Q: The target is a putative minor capsid protein from Treponema: MSKPIPLKLLVHTVTVRRNLGIDEDRNVIWSEPETVAPVRCEPVKAEVLAGNGVQRDDKLTLFVDCTHSAFVPEKGMQVEFLGTAYTVREATPYFADTANVHHYEAALV

The starting design is an 80-residue minibinder: SLREEILRQIKELKKRYEKAKKIVKEKGLNAKETLDNLDIAEFFLNLKFQLWDEGKLSLAKFEEKKKEFLFHIEKVEKAQ

Where do they meet?

A: Mainly along binder helices 2 and 3. They face the target's N-terminal stretch from Ser2 to Leu9, strands bearing Arg40, Phe63, His103 and Glu105, and loops around Val48 and Ala96. All structures and binding effects here are predictions, not experimental findings. Each replacement goes into the best binder so far, called the reference.

Q: If L47R is made, does binding suffer?

A: Yes, predicted binding suffers badly. Leu47, on helix 2, only grazes the target's Ser2, Ala96, His102 and His103. With arginine, the binder has no reliable placement, perhaps because this spot cannot accommodate a long, charged side chain.

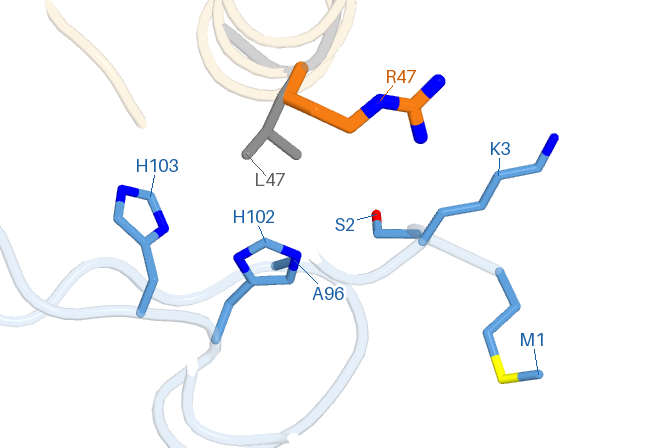
L47R overlaid on the earlier pose near target Ser2, Ala96, His102 and His103, with the old side chain gray, the new one orange and target residues blue. The close-ups each come from a single predicted structure, whose polar contacts are dashed; the text follows the consensus of the predictions, so the two can differ.

Q: If we make L47E, do we lose affinity?

A: Yes, predicted affinity falls steeply, and again no convincing complex forms. Since both charges fare badly in place of leucine, the cost may lie in partly burying a charge.

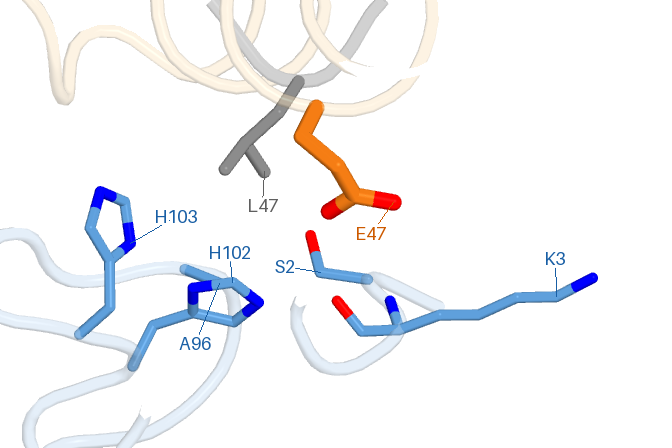
L47E near target Ser2, Ala96, His102 and His103.

Q: F71Y: keep or toss?

A: Keep; modelled binding improves, and this becomes the reference. On helix 3, tyrosine rests against the target's Lys45 and Val48 just as phenylalanine does. Its hydroxyl may suit a partly exposed position, but the contacts don't explain the gain.

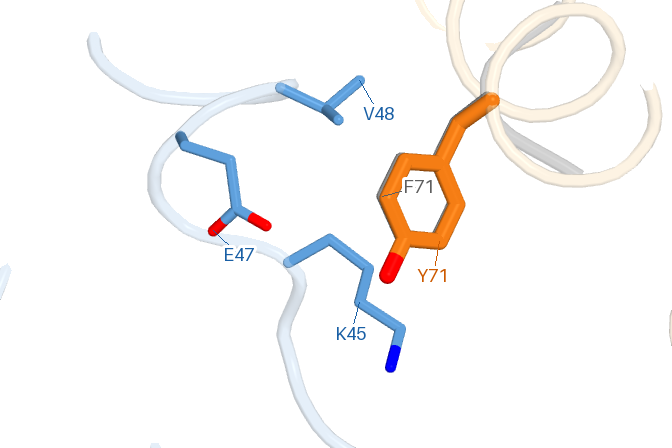
F71Y near target Lys45 and Val48.

Q: Would L47F hurt binding?

A: Yes, severely, in the prediction. Leucine's light contact with the target's Ser2, His102 and His103 gives way to an uncertain placement of the binder. The ring may be hard to fit in this particular design.

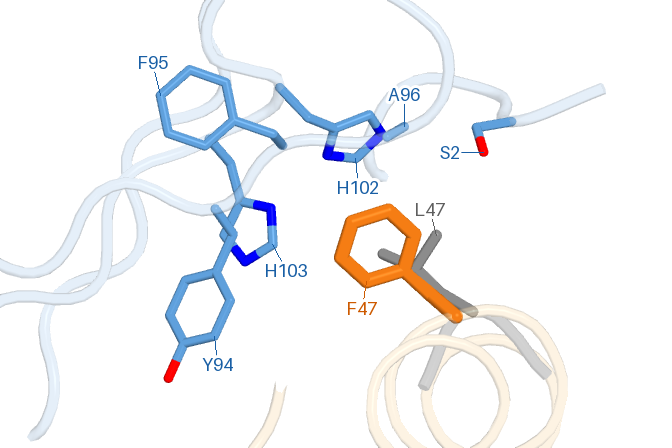
L47F near target Ala96, His102 and His103.

Q: Does N46D cost us affinity?

A: No, we gain predicted affinity, and the reference takes on Asp46. Neither residue at this helix 2 position touches the target consistently, so the contacts offer no explanation. An effect on the binder's own helix or charge is possible.

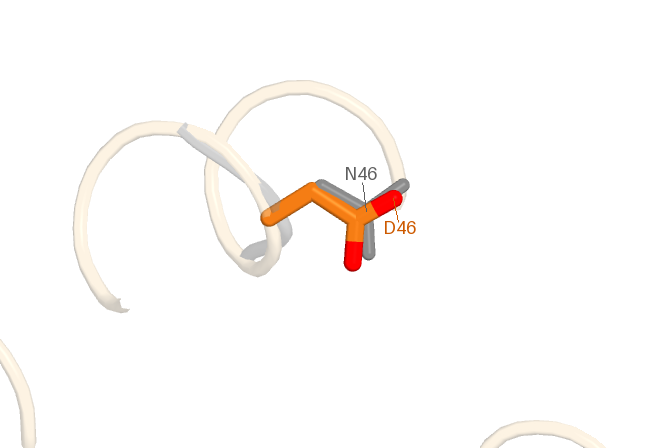
N46D, with no target residue close enough to draw.

Q: Keep or toss K56E?

A: Toss; computed binding is far worse. Lys56, in a binder loop, hydrogen-bonds to the backbone of target Ala96. Glutamate cannot donate such a bond, which may be why this design finds no dependable pose.

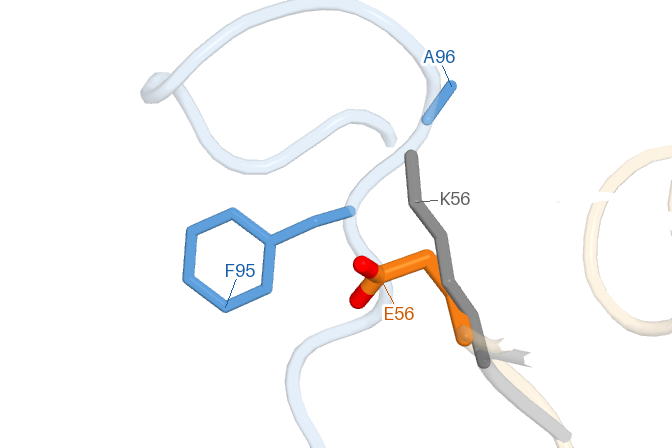
K56E near target Phe95 and Ala96.

Q: With F44L, does binding suffer?

A: Yes, it is predicted to weaken. Phe44, on helix 2, nestles against the target's Ile5, Phe63 and His103. Leucine reaches only Phe63, suggesting that a smaller hydrophobic group leaves this patch underfilled.

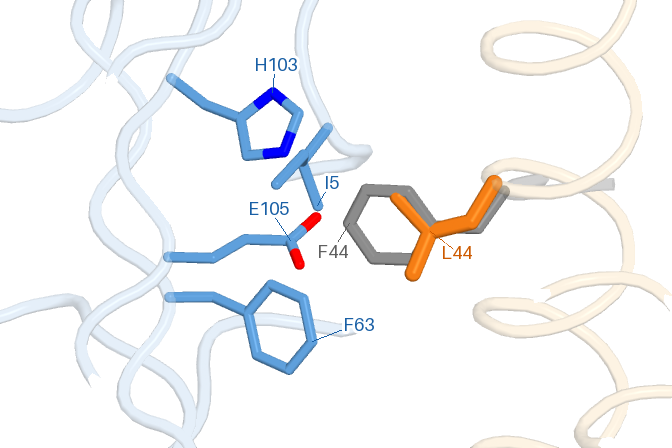
F44L near target Ile5, Phe63 and His103.

Q: If we make I40Q, is affinity lost?

A: No, expected affinity is about the same, and the reference stands. On helix 2, glutamine keeps isoleucine's contacts with target Leu9 and Arg40 and adds Glu42. Meanwhile, binder Asp39 loses touch with Leu9, possibly offsetting that addition.

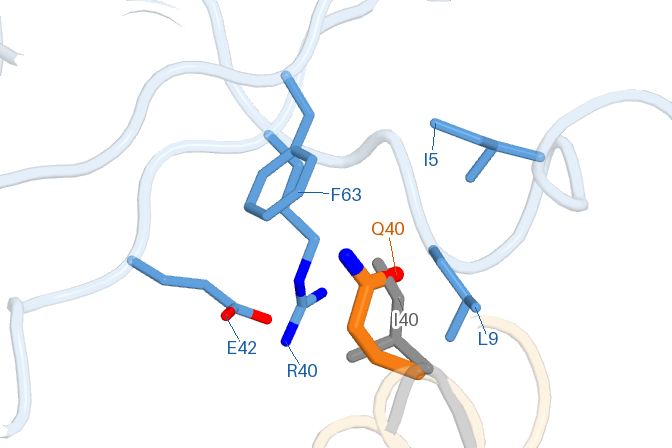
I40Q near target Leu9, Arg40 and Glu42.

Q: Y71G: keep or toss, binding-wise?

A: Toss; predicted binding drops sharply, with no trustworthy pose. Glycine removes the ring lying against the target's Lys45 and Val48, and its flexibility may also loosen helix 3.

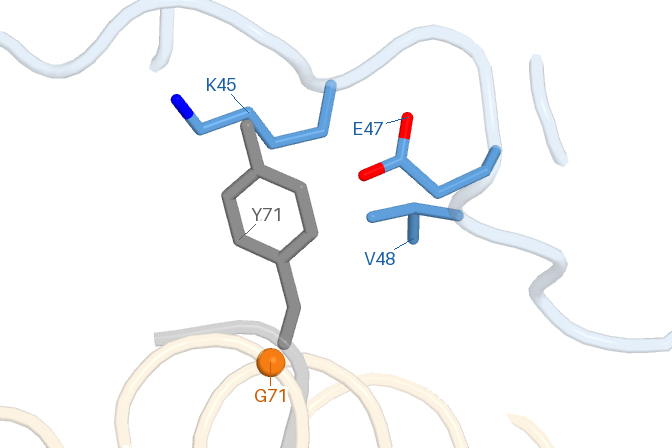
Y71G near target Lys45 and Val48.

Q: Would binding suffer with K48R?

A: Yes, modelled binding worsens. Lys48, on helix 2, leans on target Tyr94 and forms a salt bridge with Glu105. Arginine does both and adds a hydrogen bond to Tyr94, so the contacts don't account for the decline. Its broader tip may fit less comfortably.

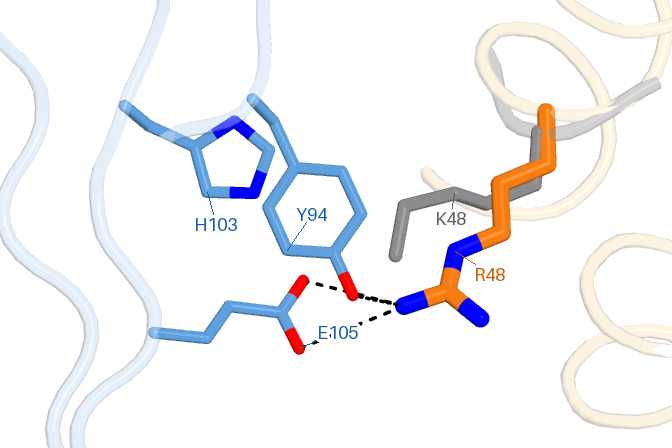
K48R near target Tyr94 and Glu105.

Q: Do we lose affinity with I40F?

A: No, predicted affinity rises, and Phe40 joins the reference. The ring retains contact with the target's Leu9 and Arg40 while extending to Glu42 and Phe63. Glutamine also reaches Glu42 without a net benefit, so aromatic packing against Phe63 is the likelier reason.

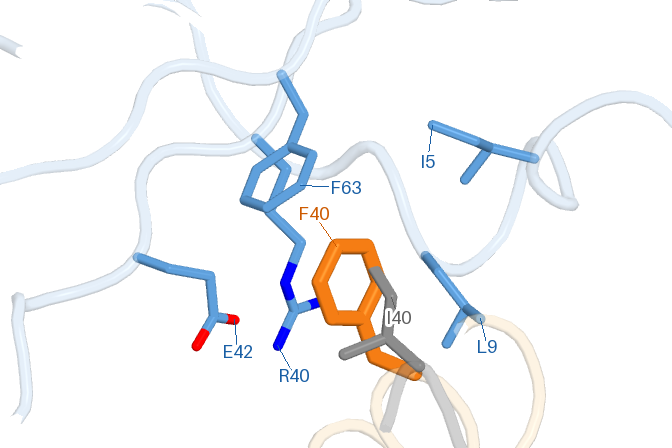
I40F near target Leu9, Arg40, Glu42 and Phe63.

Q: Is F43Y one to keep or toss?

A: Either; computed binding hardly changes, so Phe43 stays. Both rings, on helix 2, lie along the target's Pro4, Ile5 and Pro6. Tyrosine adds hydrogen bonds to target His102 and the backbone of Lys3 and Ile5, but these may only repay the cost of taking its hydroxyl out of water.

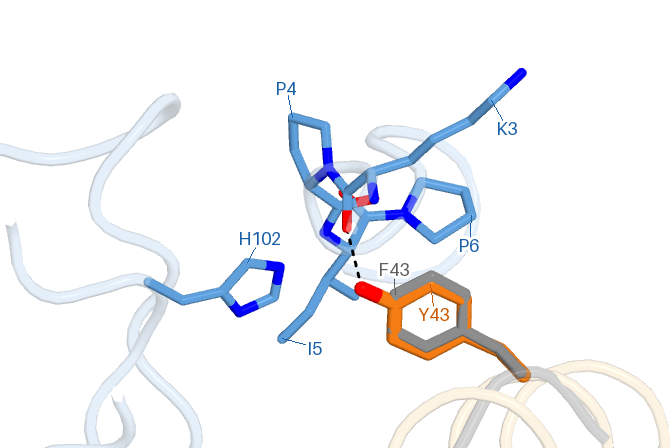
F43Y near target Lys3, Pro4, Ile5, Pro6 and His102.

Q: If L47F goes into the present reference, does binding suffer?

A: No, predicted binding holds steady, and Leu47 remains. Where leucine only brushes the target, phenylalanine settles against its Ala96, His102 and His103. Binder Gln50 loses a hydrogen bond to target Asp97, while binder Glu54 no longer sits near that like charge. The reference has acquired N46D and I40F since the earlier L47F design, so tolerance seems to depend on context, though neither replacement can be singled out.

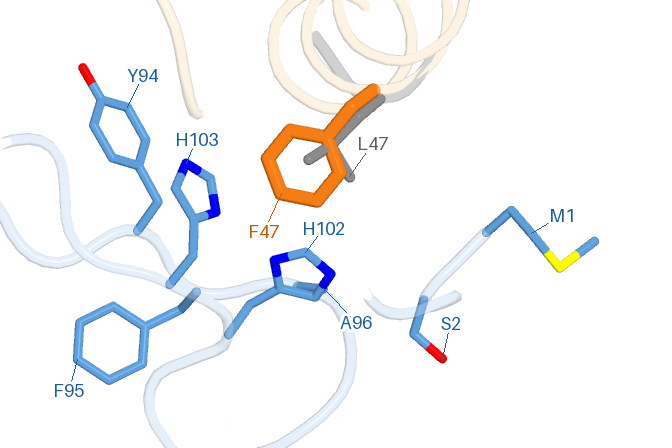
L47F near target Ser2, Ala96, His102 and His103.

Q: If we make F43W, does affinity fall?

A: Yes, it is expected to. Tryptophan keeps the contacts with target Pro4, Ile5 and Pro6 and reaches Leu9. However, binder Asp36 and Asp39 come away from Leu9, and binder Lys48 from target Tyr94. The larger ring seems to disturb packing elsewhere.

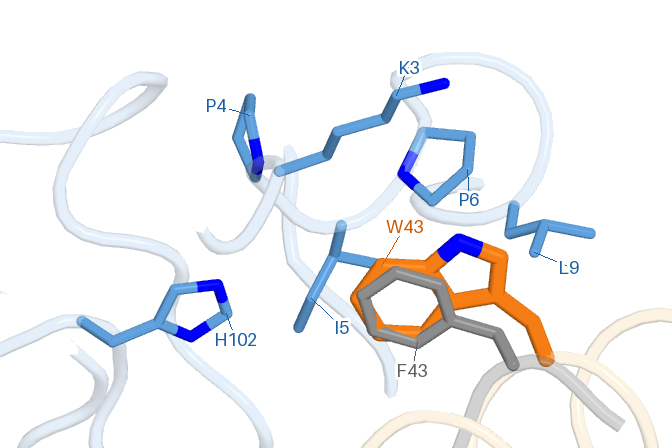
F43W near target Pro4, Ile5, Pro6 and Leu9.

Q: F44H: keep or toss?

A: Toss; predicted binding worsens. Histidine still meets target Phe63 and gains a hydrogen bond to Glu105, but loses Ile5 and His103, as leucine does. Binder Glu68 also ends up near the similarly charged target Glu42. The new bond apparently cannot make up for these changes.

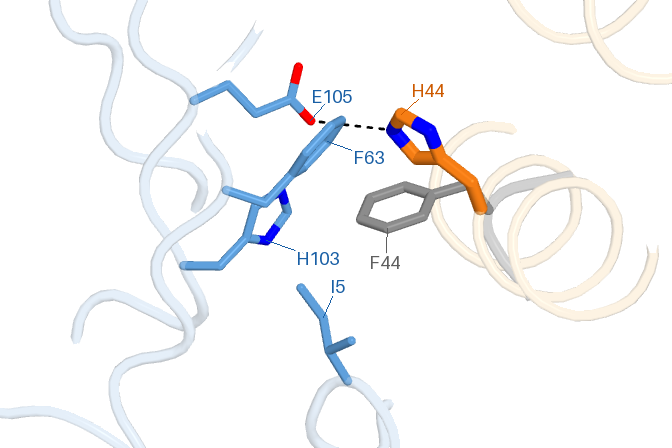
F44H near target Ile5, Phe63, His103 and Glu105.

Q: Would E64T harm binding?

A: No, modelled binding stays about level, and the reference keeps Glu64. On helix 3, glutamate's packing against target Leu49 is exchanged for threonine's hydrogen bond to target Asn52, seemingly an even trade.

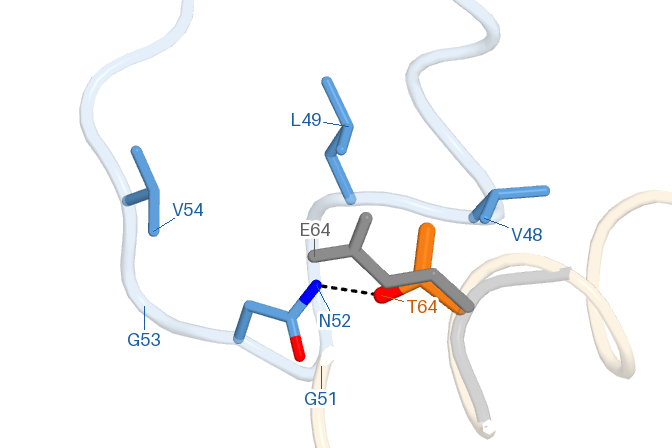
E64T near target Leu49 and Asn52.

Q: Which design comes out best overall?

A: The one carrying I40F, N46D and F71Y. It is predicted to bind far better than the start, with a confidently modelled interface. Its sequence is: SLREEILRQIKELKKRYEKAKKIVKEKGLNAKETLDNLDFAEFFLDLKFQLWDEGKLSLAKFEEKKKEFLYHIEKVEKAQ

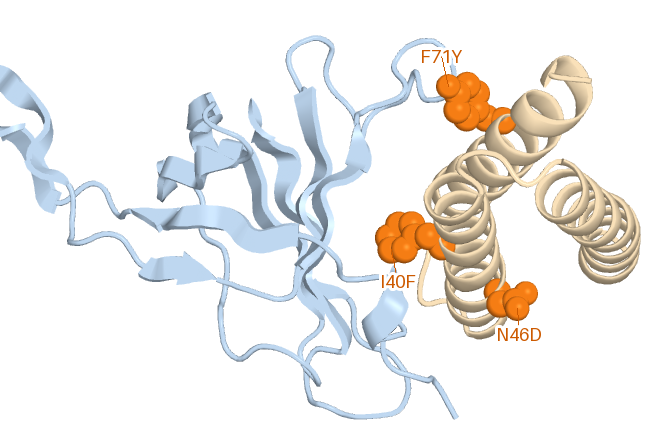
The final complex, with the target pale blue, the binder pale orange, and the I40F, N46D and F71Y side chains as orange spheres.

Q: So what does this target want from a binder?

A: The predictions favor an aromatic face on helix 2. Binder Phe40 spans the target's Leu9 and Phe63, phenylalanine or tyrosine at 43 lines the target's Pro4 to Pro6, and binder Phe44 covers its Ile5, Phe63 and His103.

Around that core, they favor binder Lys48 paired with target Glu105, binder Lys56 bonded to the backbone of target Ala96, and binder Tyr71 against the target's Lys45 and Val48. Aspartate is preferred at binder position 46 despite making no steady contact. Leucine is the safest choice at 47, where phenylalanine is tolerated only in one background.

They argue against a charge at 47, glutamate at 56, glycine at 71, leucine or histidine at 44, tryptophan at 43 and arginine at 48. Extra hydrogen bonds bring no predicted gain in these designs, so well-fitted packing looks like the better priority.